Minibinder variants against the Microvirga AprI/Inh family metalloprotease inhibitor

The target was an AprI/Inh family metalloprotease inhibitor from Microvirga.

Target sequence: MISKDDPGPPAPSAGPAHESPPGVFTAPKRASSFAGSWRATDSKGVSCTIHLSSVSSLDLYKASISKCASESLRNVNTWSFSPDRIVLFSRGSEIAQLSGTEASLRGTLGTSGLALTMTR

Starting binder sequence: SPEARARRALEADFQRTEGIALRAIAKMRRYARQAGPRRGRRYRRFARKLERFLAGLRRARDAGDSERFARVKKGYFAFLWDIMDTVDRD

Folding the sequences together gives this model.
């Protein structure tokens, strides 16, 4: 059985609506679907490796950073999951919001507005 | 319309945040039942404060006040982080 998502072709989530284009929503998604190592790169080419853990405390998940040239990202230590987006935090402060697929996420860094891509 | 998009965005953000809050509150109450008297009282206080944050989020959502919602949400996640730090040390 295929989970119902956005009615259009596969595409990224459509903002805050529950239905999003395909890719992220072709099957039920869980935090574990996004767990693992990611390369994060902003629009200026600055990159970090982000490890997203599926280990939860109080429904937030642990994250860690390595090989990081980004001042904005190097303090990320937790993340949250929802069907339409992932949020990265540093000690409760929102650093970035991203959406997309289990292989490619796009979004923005909070304060700078720079585009952010996470791939693996 | 811009107003309708903003209202939908606020509601989606609220649903995400409420889900986290309700699960955190339930977990704090469970931990309190398992703990001794001193830790149990602290964890129940944490649960009550999380409930106050959630009530503030609900009021801001109901008022359509995105700036107030963002401020309460920031405080809520900062507090949730502090709880996580405390629980990890326990």
């Amino acid at each position: 059985m295929i989970s119902k998502d956005d009615p259009g072709p596969p595409a990224p989530s459509a903002g805050p609506a529950h239905e999003s284009p395909p890719g992220v929503f072709t099957a039920p998604k869980r935090a574990s679907s996004f767990a693992g190592s990611w390369r994060a790169t902003d629009s200026k080419g600055v990159s970090c490796t982000i490890h997203l853990s599926s280990v939860s405390s109080l429904d937030l998940y642990k994250a860690s950073i390595s090989k990081c040239a980004s001042e904005s990202l190097r303090n990320v230590n937790t993340w949250s999951f929802s069907p339409d987006r992932i949020v990265l935090f540093s000690r409760g402060s929102e650093i970035a919001q991203l959406s997309g697929t289990e292989a490619s996420l796009r979004g923005t860094l909070g304060t700078s507005g720079l585009a952010l891509t996470m791939t693996r | 319309s811009p107003e309708a998009r903003a209202r939908r965005a606020l509601e989606a953000d609220f649903q995400r945040t409420e889900g986290i809050a309700l699960r955190a509150i339930a977990k704090m109450r469970r931990y309190a039942r398992q703990a001794g008297p001193r830790r149990g009282r602290r964890y129940r206080r944490f649960a009550r404060k999380l409930e106050r944050f959630l009530a503030g989020l609900r009021r801001a959502r109901d008022a359509g006040d995105s700036e107030r919602f963002a401020r309460v949400k920031k405080g809520y996640f900062a507090f949730l982080w502090d709880i996580m730090d405390t629980v990890d040390r326990d």

Every structure described here, like every gain, loss or lack of change in binding, was computed rather than measured.

The first candidate combined Arg16Ile in binder helix 1 with Phe77Leu in helix 3, and its predicted binding was weaker than that of the starting design. Binder Arg16 had formed a salt bridge with target Asp84 and rested against target Ser82 and Arg85, while the binder's Phe77 ring had lain against target Leu60, Phe89 and Gly92. The variant could not be placed reliably on the target, and either the lost charge or the lost ring may have been responsible. The starting design remained the current lead.

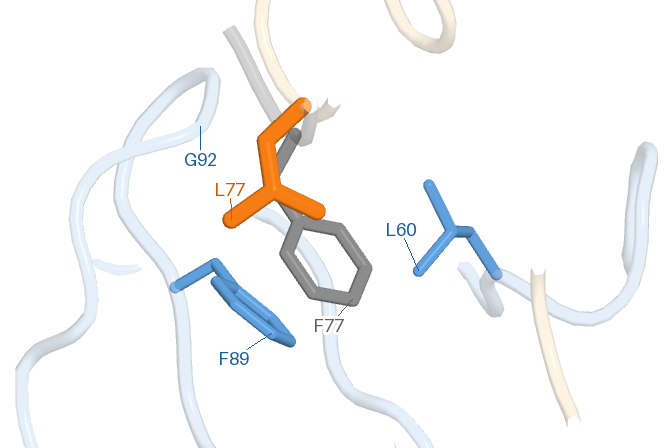
Phe77Leu is shown with target Leu60, Phe89 and Gly92, with the old side chain in gray, the new one in orange and target residues in blue. Dashes in these pictures mark polar contacts in a single prediction; a bond that most other predictions lack is treated as absent in the text.

Arg8Pro, early in helix 1, left predicted binding about the same. Neither side chain made a lasting contact with the target, although binder Met84 lost its contact with target Leu58. Proline usually disturbs a helix, but it may have been tolerated here because it lay away from the interface. The mutation was not kept.

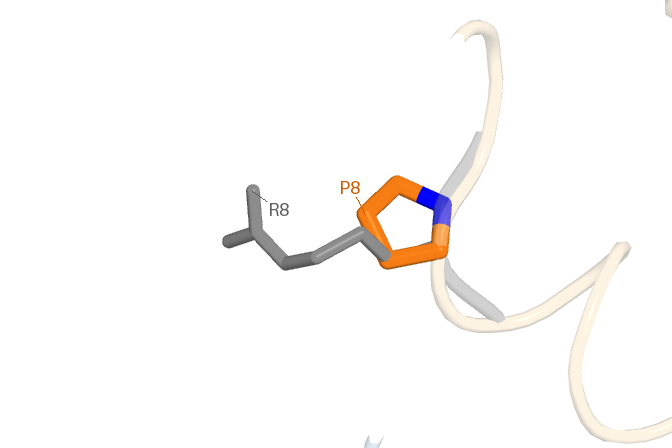
Arg8Pro is shown with the old binder overlaid on the new pose and no target residue near enough to draw.

With Ile83Ala and Asp85Glu, both in helix 3, predicted binding was much stronger. Binder Ile83 had pressed against target Leu58, which the alanine only grazed, and the longer glutamate just reached target Arg91. Elsewhere, binder Tyr31 gained contact with target Leu58 as binder Met84 lost it, and binder Asp88 gained a hydrogen bond to target Ser57. A smaller residue at position 83 may have let this target loop settle between the helices, though neither mutation was tested alone. This candidate became the current lead.

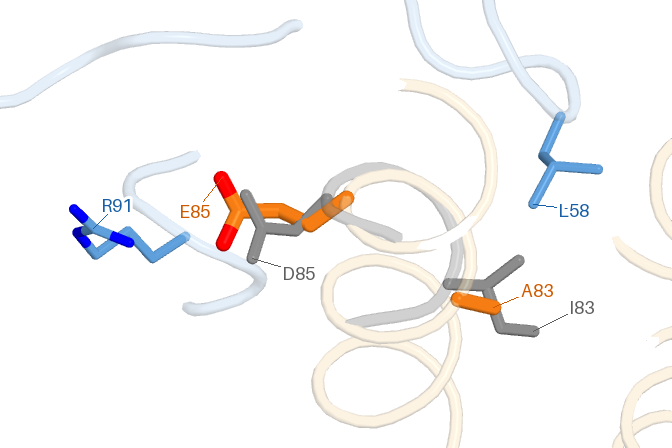
Ile83Ala and Asp85Glu are shown with target Leu58 and Arg91, with the old binder overlaid on the new pose.

Met84Pro in helix 3 and Asp90Leu at the binder's C terminus together made predicted binding much weaker. The methionine had sat against target Ser57, Leu60 and Lys62, whereas the aspartate had only brushed target Lys4. No dependable complex emerged for the variant. Proline lacks the backbone NH that a helix needs, so distortion of a contacting turn was a plausible cause. Both mutations were dropped.

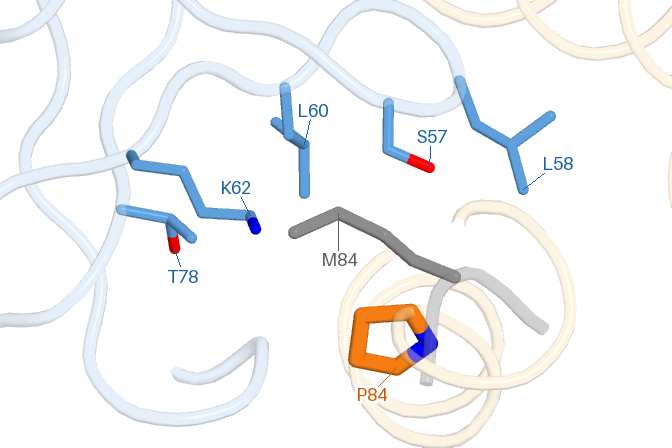
Met84Pro is shown on the earlier design's pose, near target Ser57, Leu58, Leu60, Lys62 and Thr78.

The helix 3 pair Trp81His and Ala83Tyr gave much weaker predicted binding and was set aside. Binder Trp81 had covered target Asn77, Thr78 and Arg91, and binder Ala83 had been just within reach of target Leu58. The variant's position on the target was uncertain. Histidine offers less surface than tryptophan, and tyrosine may have crowded the target loop, but the two effects could not be separated.

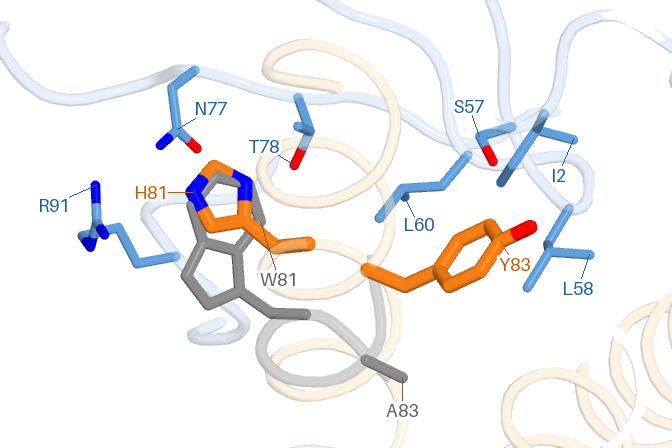
Trp81His and Ala83Tyr are shown with target residues including Leu58, Asn77, Thr78 and Arg91.

Ala78Glu in helix 3 made no appreciable difference to predicted binding. The alanine had skimmed target Gly92, and the glutamate made similarly faint contact with target Arg91, Gly92 and Ser93. A salt bridge also appeared between binder Lys73 and target Glu94, without evident benefit. Position 78 seemed to lie at the rim of the interface, and the current lead was unchanged.

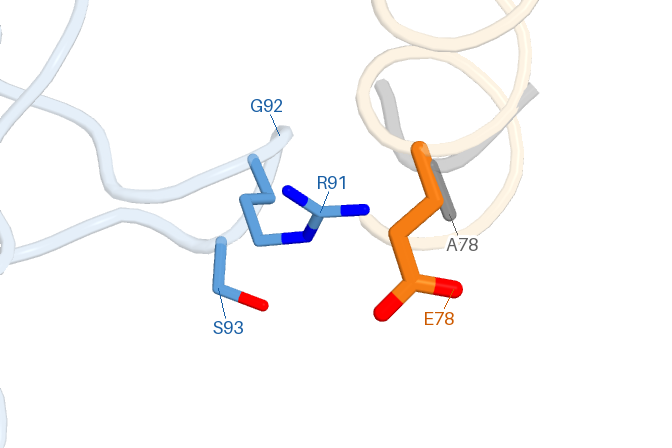
Ala78Glu is shown beside target Arg91, Gly92 and Ser93.

When Val87Met was introduced near the end of helix 3, predicted binding was weaker. A backbone hydrogen bond to target Lys4 gave way to contact between the new methionine and target Leu58. Binder Met84 shifted from target Lys62 to Leu58, binder Tyr31 lost that leucine, and binder Asp88 lost its hydrogen bond to target Ser57. The longer side chain may have competed for space around the leucine and unsettled its neighbours. Valine was retained.

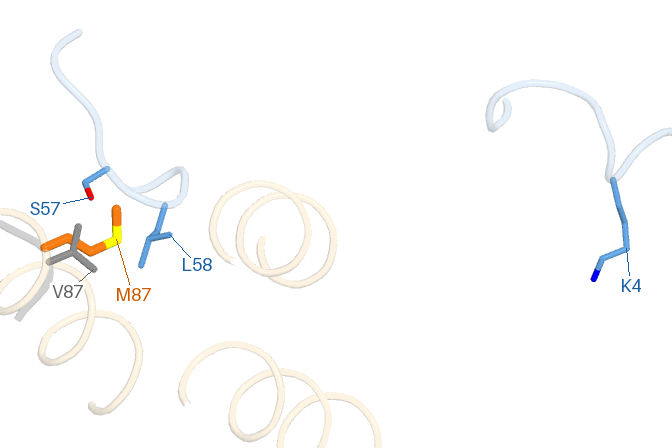
Val87Met is shown with target Lys4, Ser57 and Leu58.

A candidate carrying Ala83Thr and Met84Arg in helix 3 was predicted to bind much more weakly and was not adopted. Threonine, like alanine, made only glancing contact with target Leu58. Arginine stayed against target Ser57 and gained a backbone hydrogen bond there, but lacked methionine's contacts with target Leu60 and Lys62. Binder Tyr31 also left target Leu58, and the salt bridge from binder Asp88 to target Lys62 disappeared. A positive charge near that lysine may have been unfavorable, although the threonine could also have contributed.

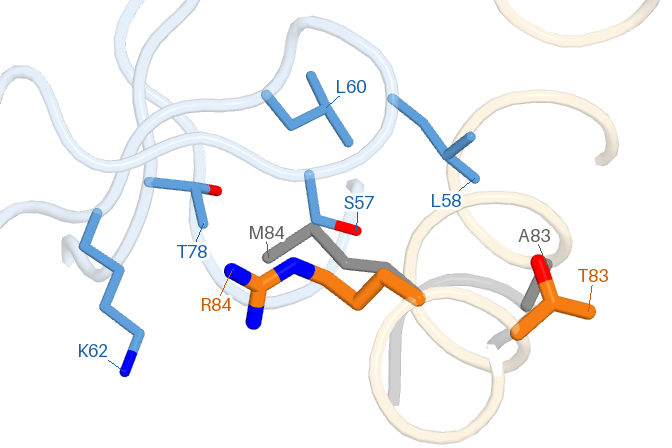
Met84Arg and Ala83Thr are shown with target Ser57, Leu58, Leu60, Lys62 and Thr78.

Arg16Ala in helix 1, paired with Tyr43His in helix 2, led to much weaker predicted binding. Alanine gave up the salt bridge to target Asp84 and the contact with target Arg85, keeping only a trace of contact with target Ser82. Histidine lost the tyrosine's contact with target Ile2. As in the first candidate, the result suggested that binder Arg16 was useful despite the nearby positive charge of target Arg85, but a second mutation again clouded the reading. Neither was kept.

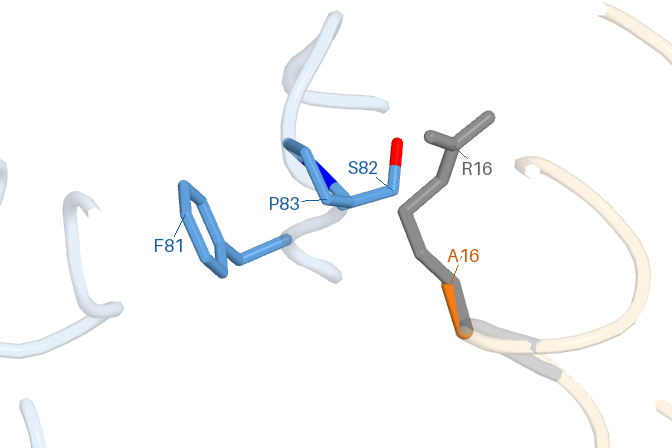
Arg16Ala is shown with target Phe81, Ser82 and Pro83, with the old binder overlaid on the new pose.

For Met84Ser with Glu85Asp in helix 3, predicted binding was essentially unchanged. Serine exchanged methionine's contacts for hydrogen bonding to target Ser57 and contact with target Leu58, while binder Val87 came against target Ser57. Aspartate lost the faint contact with target Arg91. Polar bonds may have made up for the lost nonpolar surface. The result also hinted that Glu85 had not been essential to the earlier gain, though the serine could have masked a loss. The current lead stayed in place.

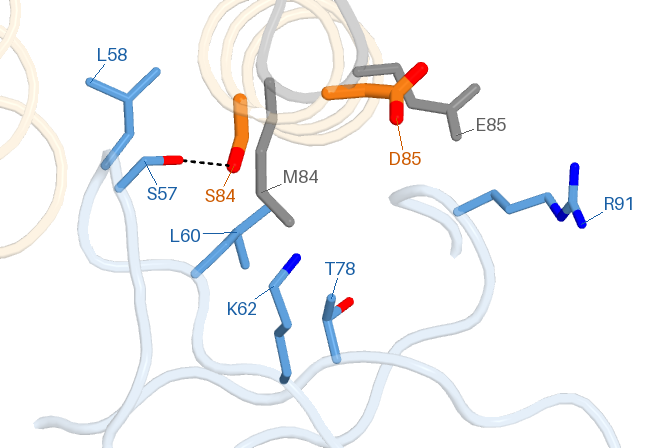
Met84Ser and Glu85Asp are shown with target residues including Ser57, Leu58, Lys62 and Arg91.

Combining Gln34Ile in helix 1 with Phe77Leu in helix 3 produced much weaker predicted binding. In the current lead, the glutamine had only grazed target Ile2, while the phenylalanine had rested on target Phe89. The new contacts could not be modelled reliably. Both candidates containing Phe77Leu had now behaved this way, which pointed toward the aromatic ring without isolating it. The pair was discarded.

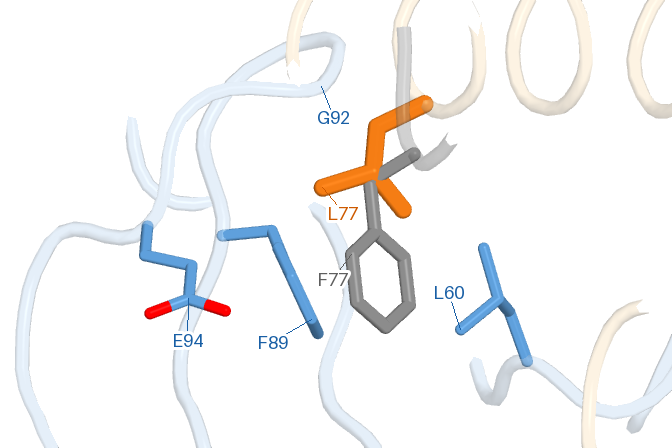
Phe77Leu is shown with target Leu60, Phe89, Gly92 and Glu94.

After Arg23Lys in helix 1 and Lys73Ala in helix 3, predicted binding was much weaker. The new lysine still lay against target Asp59 but did not reproduce arginine's salt bridge, and the alanine lost a marginal contact with target Glu94. Keeping the charge at position 23 did not preserve the interaction, perhaps because arginine's reach and broad guanidinium group suited the aspartate better. The share due to each mutation was unknown, and neither went forward.

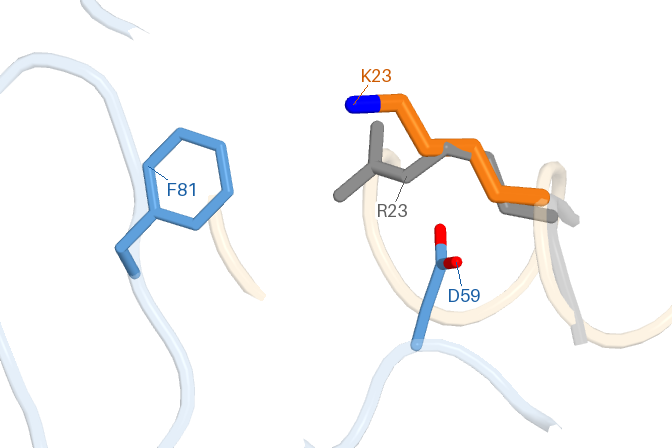
Arg23Lys is shown with target Asp59 and Phe81.

Ile20Ser and Ala24Ser, a turn apart in helix 1, made predicted binding stronger. Isoleucine had only brushed target Asp59 and Ser80, whereas binder Ser20 sat against that aspartate and hydrogen bonded to it. Binder Ser24 touched target Leu58 more lightly than alanine had, and binder Lys27 traded a salt bridge with target Asp59 for a hydrogen bond to the backbone of target Leu58. A hydroxyl probably suited the acidic neighbour better than a hydrocarbon did, although the serines were only tested together. Both entered the current lead.

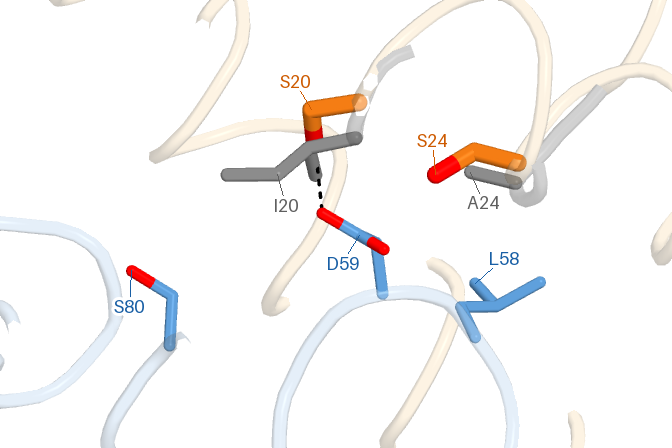
Ile20Ser and Ala24Ser are shown with target Leu58, Asp59 and Ser80.

Ser20Arg with Met28Val, also in helix 1, resulted in weaker predicted binding. Arginine replaced the serine's hydrogen bond with a salt bridge to target Asp59, and bonded to target Ser82 and the backbone of target Asp59 and Phe81. Valine still touched target Leu58, whose backbone now bonded to binder Ser24 instead of Lys27. These contacts did not readily explain the decline, and the current lead kept Ser20 and Met28.

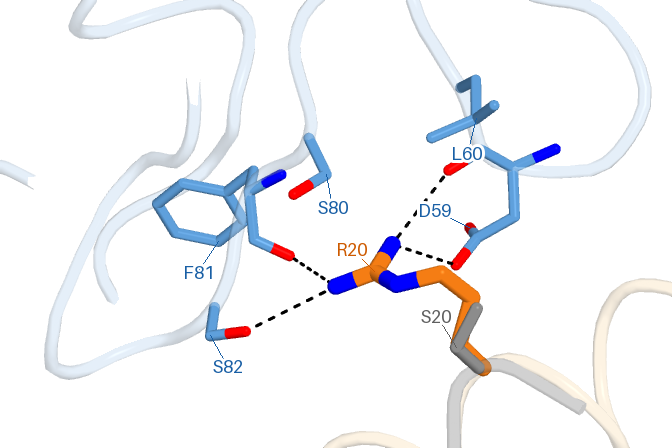
Ser20Arg is shown with target Asp59, Leu60, Ser80, Phe81 and Ser82.

The single mutation Met84Gln in helix 3 gave stronger predicted binding. Methionine had lain against target Leu60, Lys62 and Thr78. Glutamine instead fitted against target Leu58 and Leu60 and hydrogen bonded to the backbone of target Leu58, Asp59 and Leu60. Binder Glu85 gained a salt bridge with target Lys62, while binder Ser20 sat less closely against target Asp59. The amide probably satisfied the loop's backbone groups while preserving much of methionine's reach. This candidate became the current lead.

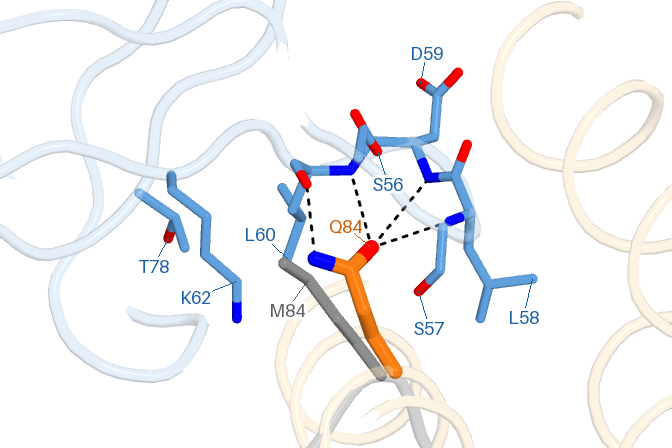
Met84Gln is shown with target Ser56 through Leu60, Lys62 and Thr78.

With Lys27Asn in helix 1 and Ala78Leu in helix 3, predicted binding held roughly steady. Asparagine preserved both the lysine's contact with target Leu58 and its hydrogen bond to that residue's backbone, suggesting that a positive charge was dispensable here. Leucine made fuller contact with target Gly92 than alanine had, consistent with a tolerant rim position. Neither mutation was carried forward.

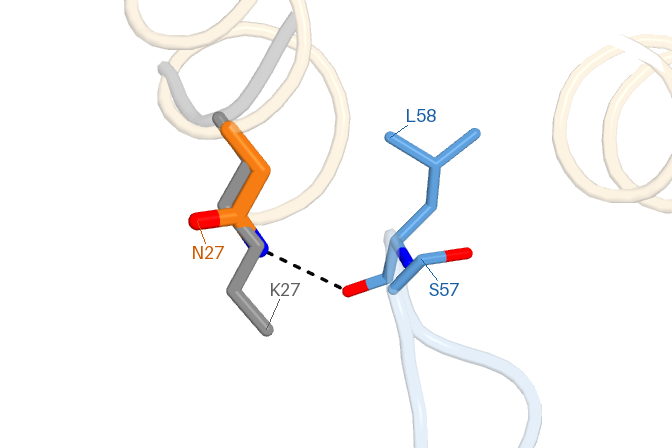
Lys27Asn is shown with target Ser57 and Leu58.

Asp88Glu, near the end of helix 3, was about neutral for predicted binding. Glutamate maintained the hydrogen bond to target Ser57 and the salt bridge with target Lys62, and both it and binder Gln84 settled against that serine. Either acidic side chain appeared able to do the job, and the current lead retained aspartate.

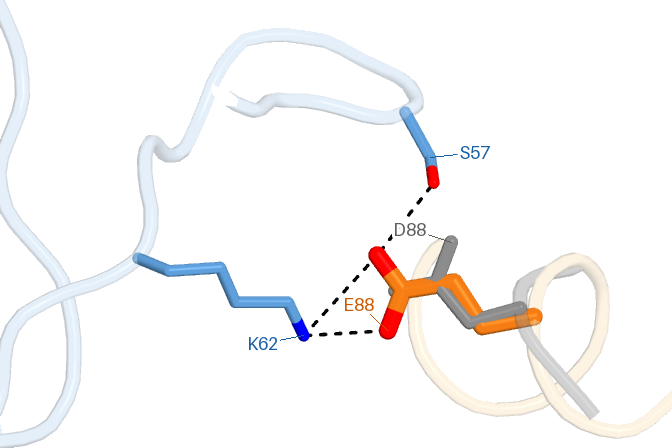
Asp88Glu is shown with target Ser57 and Lys62.

Phe77Ile and Glu85Asn in helix 3 left predicted binding much weaker and were not kept. Isoleucine still met target Leu60 and Phe89 and added Gly92, but asparagine could not maintain the salt bridge with target Lys62. Binder Trp81 moved from target Arg91 to Lys62, and binder Lys73 paired with target Glu94. The missing aromatic ring, the missing negative charge or both may have accounted for the decline.

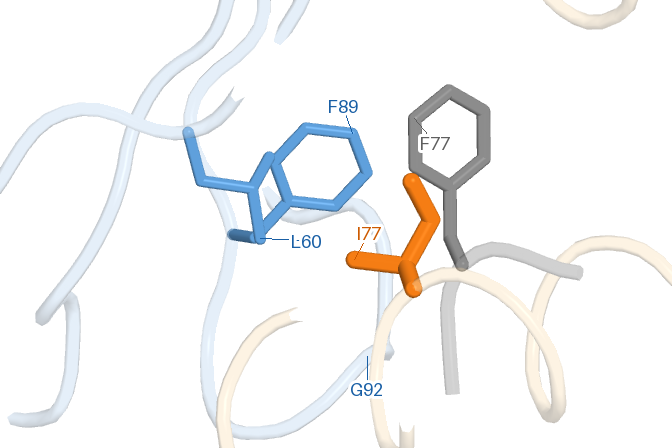
Phe77Ile is shown with target Leu60, Phe89 and Gly92.

The best design overall was the candidate that added Met84Gln to Ile20Ser, Ala24Ser, Ile83Ala and Asp85Glu. Its predicted binding was much stronger than that of the starting design, and its interface was modelled with confidence.

Final binder sequence: SPEARARRALEADFQRTEGSALRSIAKMRRYARQAGPRRGRRYRRFARKLERFLAGLRRARDAGDSERFARVKKGYFAFLWDAQETVDRD

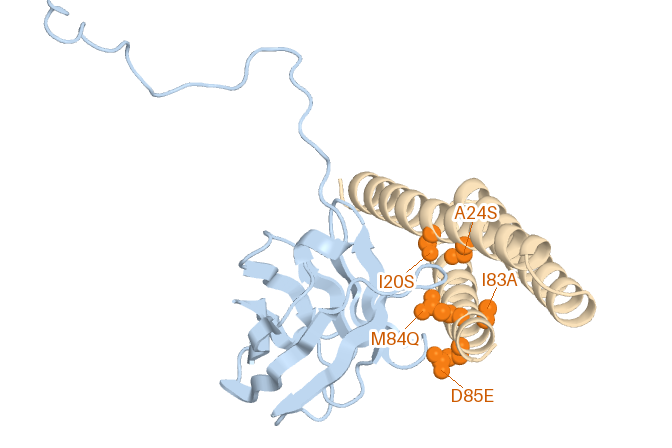
The whole final complex is shown with the target in pale blue, the binder in pale orange and side chains that differ from the start as orange spheres.

Taken together, the predictions favored a binder that held the target's Ser57 to Leu60 loop between helices 1 and 3. Binder Met28, Tyr31 and Leu80 supplied nonpolar surface around target Leu58, while polar side chains bonded to the loop's backbone. The clearest individual preference was for glutamine at binder position 84. Paired mutations supported a small residue at 83, serines at 20 and 24, and arginine at 23 facing target Asp59. Lysine or asparagine appeared to serve at 27.

Around that loop, the predictions favored binder Arg16 opposite target Asp84, large aromatic residues at binder positions 77 and 81, and acidic residues at 85 and 88 near target Lys62, although most of this evidence also came from pairs. Binder position 78 was tolerant. The predictions argued against methionine at binder position 87 and, less certainly, against proline or arginine at 84, bulk at 83, aliphatic replacements at 77, and arginine at 20 together with valine at 28. Added contacts did not by themselves ensure stronger predicted binding.